The starting design is a nanobody modelled against an SRPBCC domain-containing protein from Chloroflexota.

Target: MTNQTPVGKTKTQGWEIGVRRTFPVSPEQAWAVLMTSPGLDCWLGDGAEPPFKKGDTFITEDGTCGEIRSASEGDLVRMRWQPRGWNFESTLQLRVIPARTGAIISIHHEMLQNQEQREAMRQHWTEVMDKLADLMQSVRR

Starting nanobody: QVQLVESGGGLVQAGGSLRLSCAASGFTYSNYIMYWYRQAPGKEREWVAAIVVGSDDTEYADSVKGRFTISRDNAKNTVYLQMNSLKPEDTAVYYCYVWDGDEYWGQGTQVTVSA

Computed backbone of the complex, before any changes:
């Protein structure tokens, strides 16, 4: 009986990417935008129901499956995040951090499979941040 | 200024145990995620475990589940990695890490597991 690791299989190597941006809104306003539509739809999707509690599960209308692994209102949500068609789990973390001139929104995406996927997710979350910036500008008005 | 300092590495025989510590300072908020990563010679750095400091929710890489336990001491702002049933494959420099929009890495502590 052979006990060999198959060719191409690696131990748990998690690729990760983070993006962050400071917004000229209060931390409370940033959190509210993130946890209600249309902001929630921008980063997570329709079908998830904040406020989040550890153990909550959801399926968004576009087929993203998730499970909340940690939540702290106004501060942090950390979840399993698996879009339709993926055959693996990833971890998504969203934070709001107070800043002198507003609030930092920080997204960290973990347990990605390779560098190409990491780069694709960097681009995706950058686009999400751009959409959130447009929404934050409307809220300030 | 966030600073991370690892300690507790050393040489141990296979089947043995070690406890690593990561002391964290400089945070202005009560919750953060402390990660342990490791890097073996000639390999990419790989994730090992995470704890959400605050709720103490924990997560582990498949390769260490059931052998490693991450925990913290509320009074000391220190995160621990208890490593049991060590294998030669666990030999690596172990790093603690925090990401809050900027990356913060400790300087690492060497763990060597001899056959």
């Amino acid at each position: 009986m052979t006990n060999q690791t198959p060719v191409g299989k690696t131990k748990t190597q998690g690729w990760e990417i983070g993006v962050r941006r400071t917004f000229p809104v209060s931390p409370e306003q940033a959190w509210a935008v993130l946890m209600t539509s249309p902001g929630l739809d921008c980063w997570l999707g329709d079908g998830a129901e904040p406020p989040f509690k550890k153990g909550d599960t959801f399926i968004t209308e576009d087929g993203t499956c998730g499970e909340i692994r940690s939540a702290s209102e106004g501060d942090l949500v950390r979840m399993r995040w698996q879009p339709r068609g993926w055959n693996f789990e990833s971890t998504l973390q969203l934070r709001v951090i107070p800043a002198r001139t507003g609030a930092i929104i920080s997204i960290h995406h973990e347990m990605l499979q390779n560098q190409e996927q990491r780069e694709a997710m960097r681009q995706h979350w950058t686009e999400v941040m751009d959409k959130l910036a447009d929404l934050m500008q409307s809220v300030r008005r | 200024q966030v600073q991370l300092v690892e300690s507790g590495g050393g040489l141990v025989q296979a089947g043995g145990s070690l406890r690593l510590s990561c002391a964290a300072s400089g945070f202005t908020y009560s919750n953060y995620i402390m990660y342990w990563y490791r890097q073996a010679p000639g390999k990419e750095r790989e994730w090992v475990a995470a704890i959400v400091v605050g709720s103490d929710d924990t997560e582990y890489a498949d390769s260490v589940k059931g052998r490693f336990t991450i925990s913290r001491d509320n009074a000391k702002n220190t995160v621990y990695l208890q490593m049991n049933s060590l294998k030669p494959e666990d030999t690596a420099v172990y790093y603690c890490y925090v990401w809050d929009g900027d990356e913060y890495w400790g300087q690492g502590t060497q763990v060597t597991v001899s056959a």

Residues are numbered sequentially along each chain, without an antibody numbering scheme. All structures and effects described here come from computer prediction, and real binding may differ.

The nanobody lies across the target's β-strands. In CDR1, Y29 rests against target R95 and I97, I33 covers L76, R78 and Q93, and Y35 hydrogen-bonds to R78, H108 and E110. In CDR2, D57 and E59 form salt bridges with target K54 and R78. In CDR3, Y97 meets target E16, while W99 lies over G18, V19 and S106 to H108. Each mutant is built from the best design so far, called the working design, and compared with it.

## N31K and V52D

With N31K in CDR1 and V52D in CDR2, predicted binding is much weaker. Binder N31 had hydrogen-bonded to target S72 and D75, and through its backbone to R95, while V52 only grazed S70, L76 and R78. The mutant has no reliable placement on the target, so its contacts cannot tell us which mutation matters. The starting design is retained.

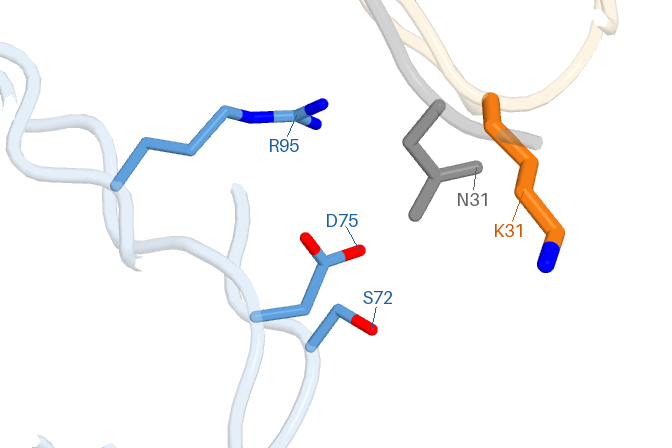
N31K near target S72, D75 and R95, with the old side chain gray, the new one orange and target residues blue. The close-ups each come from a single predicted structure, whose polar contacts are dashed; the description keeps to bonds found in a majority of the models.

## Y29F and I33V

Together, Y29F and I33V in CDR1 are expected to enhance affinity. F29 gives up the tyrosine's packing against target R95 and I97, and V33 only brushes L76, R78 and Q93, which isoleucine had covered. Elsewhere, binder E103 gains a salt bridge to target R118. These contacts do not clearly explain the gain, and neither mutation can be credited alone. Both enter the working design.

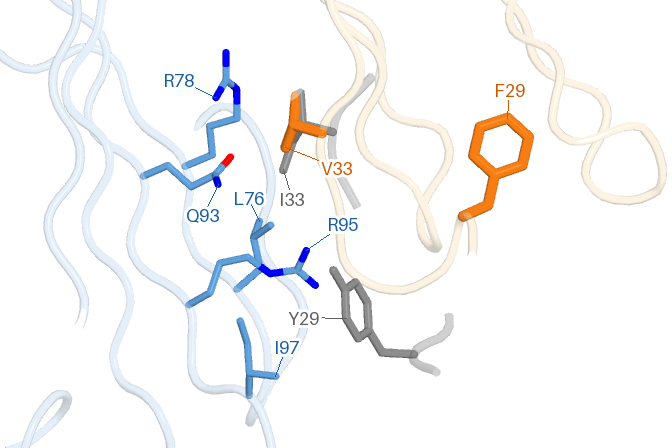
I33V and Y29F with target L76, R78, Q93, R95 and I97.

## N31Y and Y35N

Combining N31Y with Y35N is expected to reduce affinity sharply. Binder N31 had a backbone hydrogen bond to target R95, and Y35 bridged R78, H108 and E110. Asparagine is probably too short to replace Y35 there, but the mutant cannot be placed with confidence and N31Y may also contribute. Neither is kept.

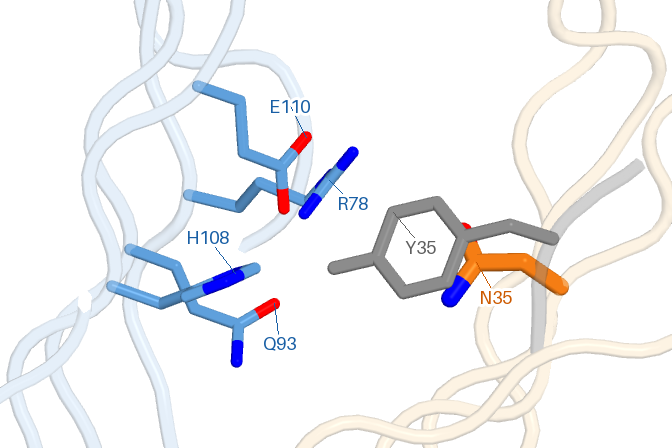
Y35N beside target R78, Q93, H108 and E110.

## V33A

V33A makes predicted binding much weaker. Although binder V33 only lightly touches target L76, R78 and Q93, the alanine mutant finds no dependable binding position. A branched side chain such as valine or isoleucine may be needed to fill this space or support the loop. Valine stays.

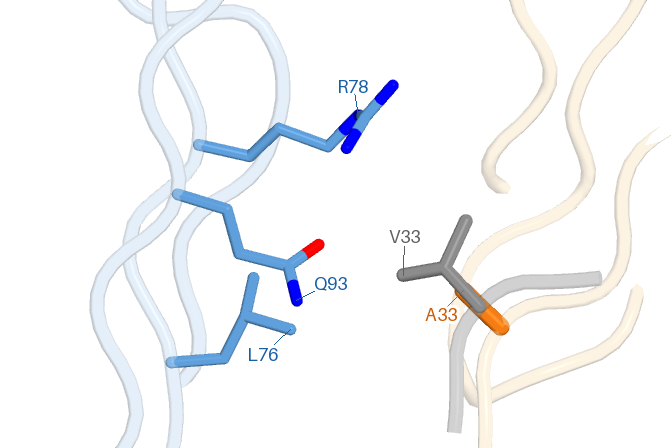
V33A overlaid on the earlier pose, with target L76, R78 and Q93.

## Y97D

In CDR3, Y97D is expected to reduce affinity greatly. Binder Y97 had packed against target E16 and hydrogen-bonded to it. Aspartate removes the ring and could bring a negative charge near that glutamate, although the modelled complex is too uncertain to show this. The mutation is dropped.

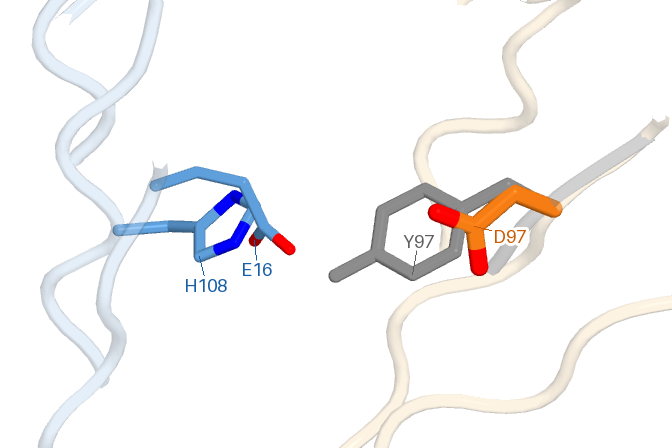
Y97D overlaid on the earlier pose, with target E16 and H108.

## Y35N and V52I

For Y35N paired with V52I, predicted binding is far weaker. The mutations replace binder Y35, with its bonds to target R78, H108 and E110, and V52, which now packs against L76. No convincing arrangement emerges. Both mutants containing Y35N behave this way, which points to the tyrosine without isolating it. The working design is unchanged.

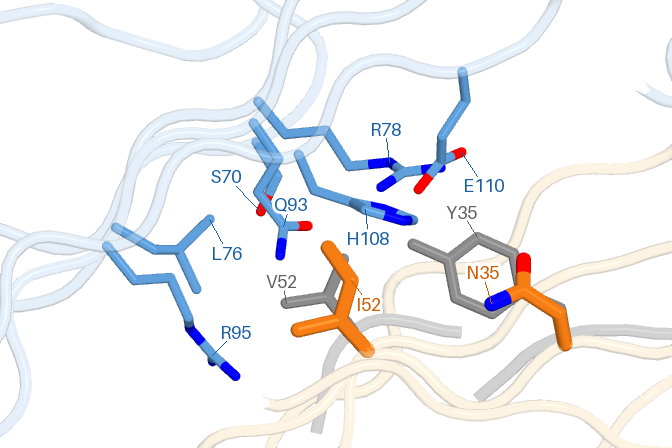
Y35N and V52I among target S70, L76, R78, Q93, R95, H108 and E110.

## Y97T and W99S

The CDR3 pair Y97T and W99S is expected to reduce affinity. T97 loses the tyrosine's hold on target E16. Where tryptophan covered G18, V19 and H108, serine only skims Q93, R95 and H108. The nanobody shifts, gaining a salt bridge from D100 to target R20 but losing the one from E103 to R118. Small polar side chains seem unable to replace the two aromatics, and both mutations are discarded.

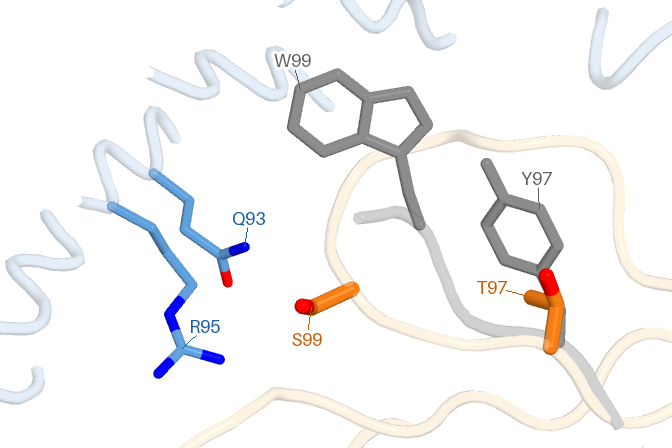
W99S and Y97T near target Q93 and R95, with the old binder overlaid on the new pose.

## G101P

With G101P in CDR3, predicted binding is much stronger. Glycine had hardly reached target R20, whereas the proline backbone hydrogen-bonds to it. Binder W99 also gains packing and a backbone hydrogen bond with R20. Binder Y97 trades target E16 for H108, and S55 loses its bond to target S70. Proline restricts backbone rotation and may hold the loop in a shape that suits R20. It joins the working design.

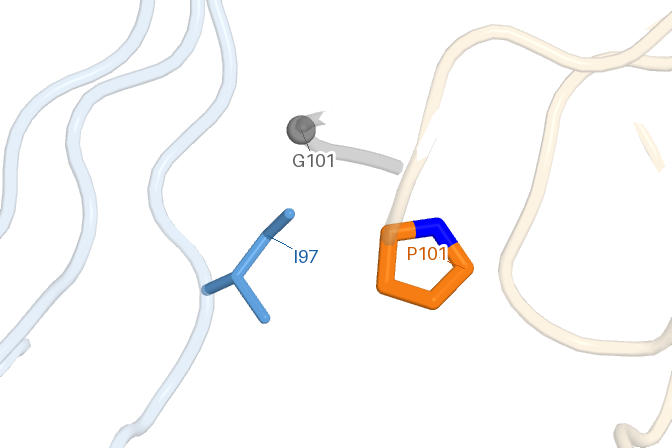
G101P near target I97, with the old binder overlaid on the new pose.

## N31R and D102E

Adding N31R and D102E is expected to enhance affinity. Binder R31 keeps the backbone bond to target R95, and adds a salt bridge to D75 and a hydrogen bond to the V96 backbone, although it lies near the positive charge of R95. E102 loses the aspartate's salt bridge and only grazes target R20. The arginine's reach is a plausible source of the gain, but it is not tested alone. Both mutations are carried forward.

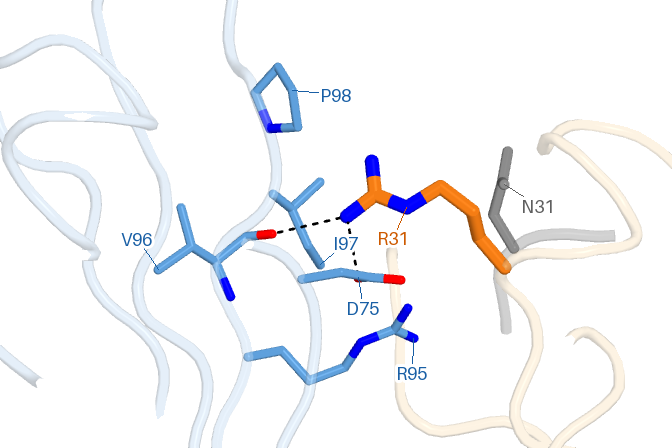
N31R with target D75, R95, V96, I97 and P98.

## V52D

On its own, V52D gives weaker predicted binding. Valine's packing against target L76 is replaced by a hydrogen bond to S70 and a salt bridge to R78. The nanobody shifts, and binder Y35 loses its own bond to R78. New polar contacts need not be a net gain when they cost hydrophobic packing and disturb a neighbor. V52 is retained.

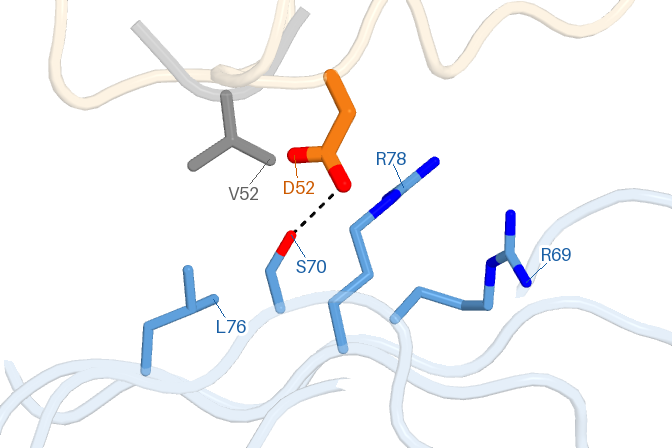
V52D beside target R69, S70, L76 and R78.

## V52S and W99E

Introducing V52S and W99E makes predicted binding far weaker. Binder S52 bonds to target S70 instead of packing against L76. E99 forms a salt bridge with target R20 but gives up the tryptophan's coverage of G18, V19 and H108. In the shifted complex, binder D100 loses its salt bridge to R20. Lost packing at either position could contribute, and neither mutation is kept.

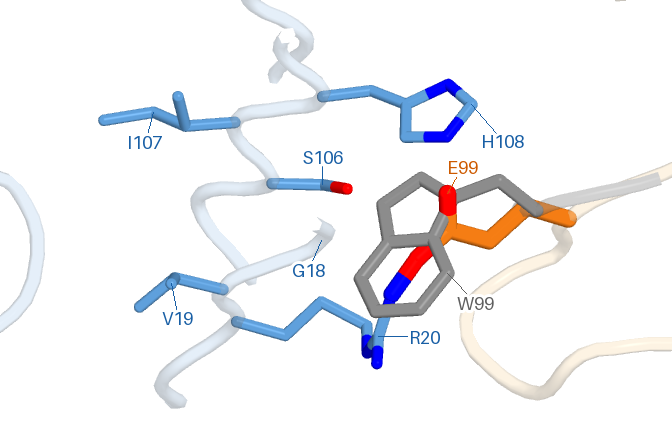
W99E with target G18, V19, R20, S106, I107 and H108.

## W99E

W99E alone is expected to reduce affinity greatly. Glutamate pairs with target R20, bonds to R95 and S106, and touches I97, but again leaves G18, V19 and H108. The nanobody moves, and binder Y35 loses its bond to target R78 and its packing against E110. This mutation is therefore enough for a large predicted loss without V52S, suggesting that charge pairing cannot replace the broad indole ring. Tryptophan stays.

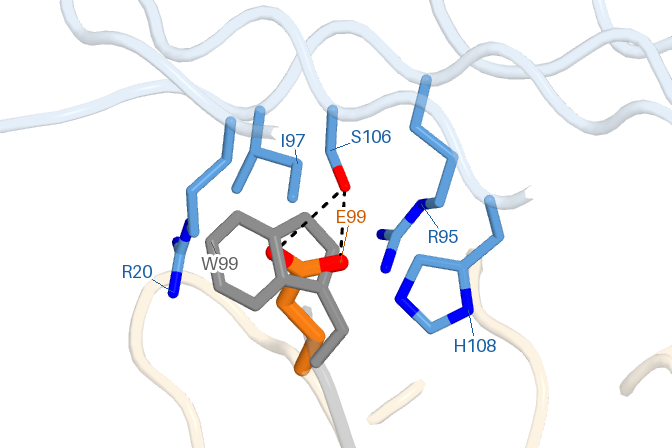
W99E near target R20, R95, I97, S106 and H108, with the old binder overlaid on the new pose.

## F27Y and R31M

For the CDR1 mutant with F27Y and R31M, predicted binding is much weaker. Y27 does not maintain the phenylalanine's contact with target I97. M31 touches target S72 and keeps the backbone bond to R95, but loses the links to D75 and V96. Binder V52 also leaves target L76. Removing the repulsion from R95 apparently does not offset these losses, which cannot be divided between the mutations. Both are set aside.

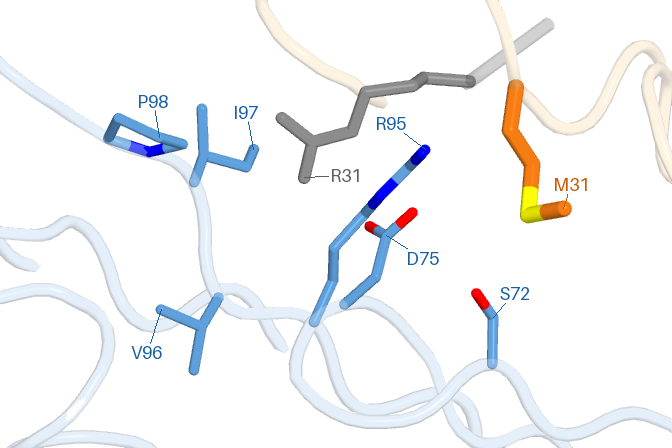
R31M with target S72, D75, R95, V96, I97 and P98.

## W99L

W99L is expected to reduce affinity sharply. Of the tryptophan's target partners, leucine keeps only H108. The nanobody shifts, and binder D100 loses its salt bridge to target R20 and its packing against R95. Like the serine and glutamate mutants, this one suggests a need for tryptophan's size and flat shape, since hydrophobicity alone is insufficient. W99 remains.

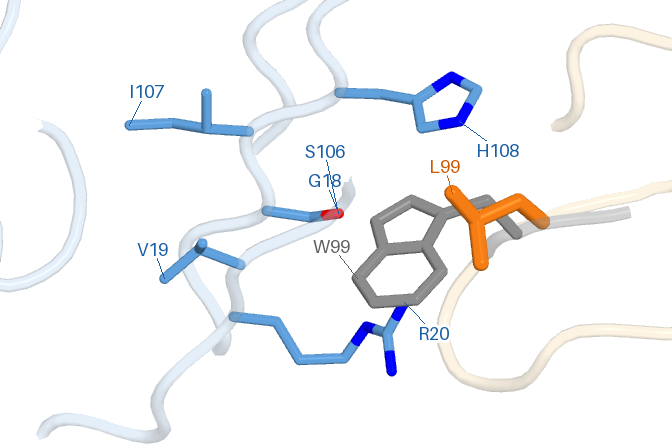
W99L with target G18, V19, R20, S106, I107 and H108.

## Y97D and D100E

When Y97D is combined with D100E, predicted binding is far weaker. D97 loses the tyrosine's packing against target H108. Binder D100 had formed salt bridges with both target R20 and R95; in the shifted complex, E100 keeps R95 and gains a bond to Q93 but loses R20. Y97D was already unfavorable alone in an earlier background, so the effect of D100E is uncertain. Neither is adopted.

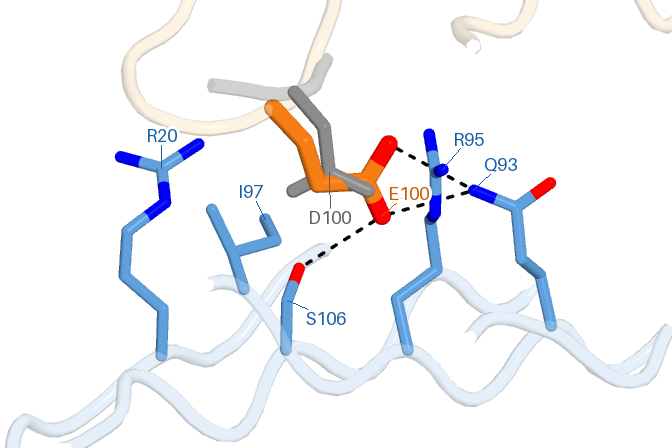
D100E among target R20, Q93, R95, I97 and S106.

## P101M

P101M is expected to reduce affinity greatly. Methionine keeps the backbone bond to target R20 and adds packing against R20 and I104. However, binder W99 loses its backbone bond to R20, and D100 loses both its R20 salt bridge and its packing against R95. Proline outperforms both glycine and methionine in the predictions, consistent with a role in positioning its neighbors, and it is kept.

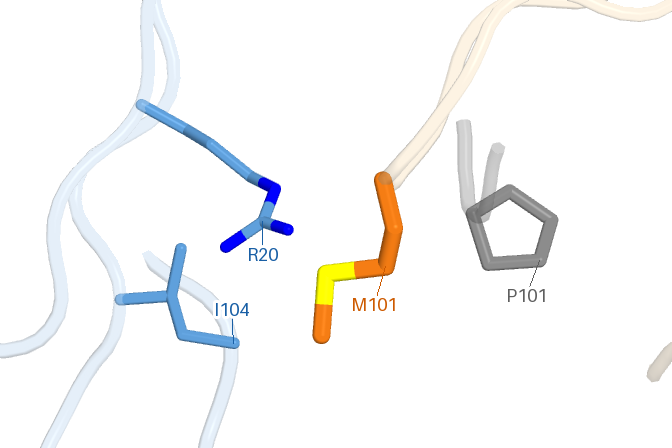
P101M near target R20 and I104, with the old binder overlaid on the new pose.

## What the target favors

The best design carries Y29F, N31R, I33V, G101P and D102E. Its interface is modelled with confidence, and its predicted binding is much stronger than that of the starting nanobody.

Final nanobody: QVQLVESGGGLVQAGGSLRLSCAASGFTFSRYVMYWYRQAPGKEREWVAAIVVGSDDTEYADSVKGRFTISRDNAKNTVYLQMNSLKPEDTAVYYCYVWDPEEYWGQGTQVTVSA

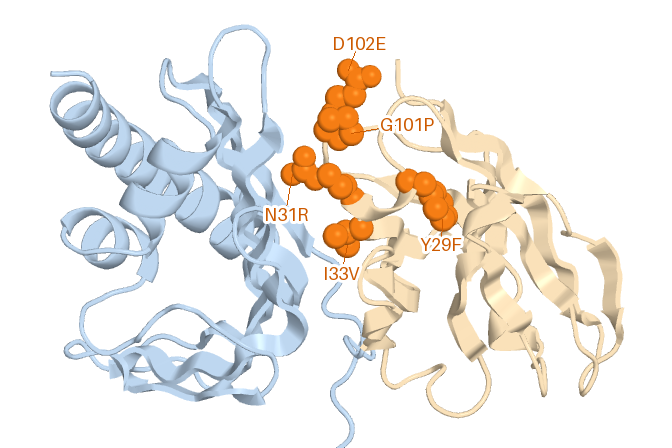
The final complex, with the target pale blue, the binder pale orange and side chains that differ from the start as orange spheres.

The predictions favor a CDR3 with tryptophan at 99 spread over target G18, V19, R20 and H108, tyrosine at 97 beside H108, and rigid proline at 101 next to R20. Binder D100 links target R20 and R95, though its role is not isolated.

In CDR1, they favor a branched side chain at 33 and, on the evidence of paired mutations, tyrosine at 35 for target R78, H108 and E110, arginine at 31 for D75, and phenylalanine at 27 for I97. In CDR2, valine at 52 suits target L76. Binder D57 and E59 complement target K54 and R78 but are never varied.

The changes to avoid, according to the predictions, are shrinking the interface aromatics, trimming position 33 to alanine, replacing P101 with a flexible residue, and trading packing at 52 or 99 for a salt bridge.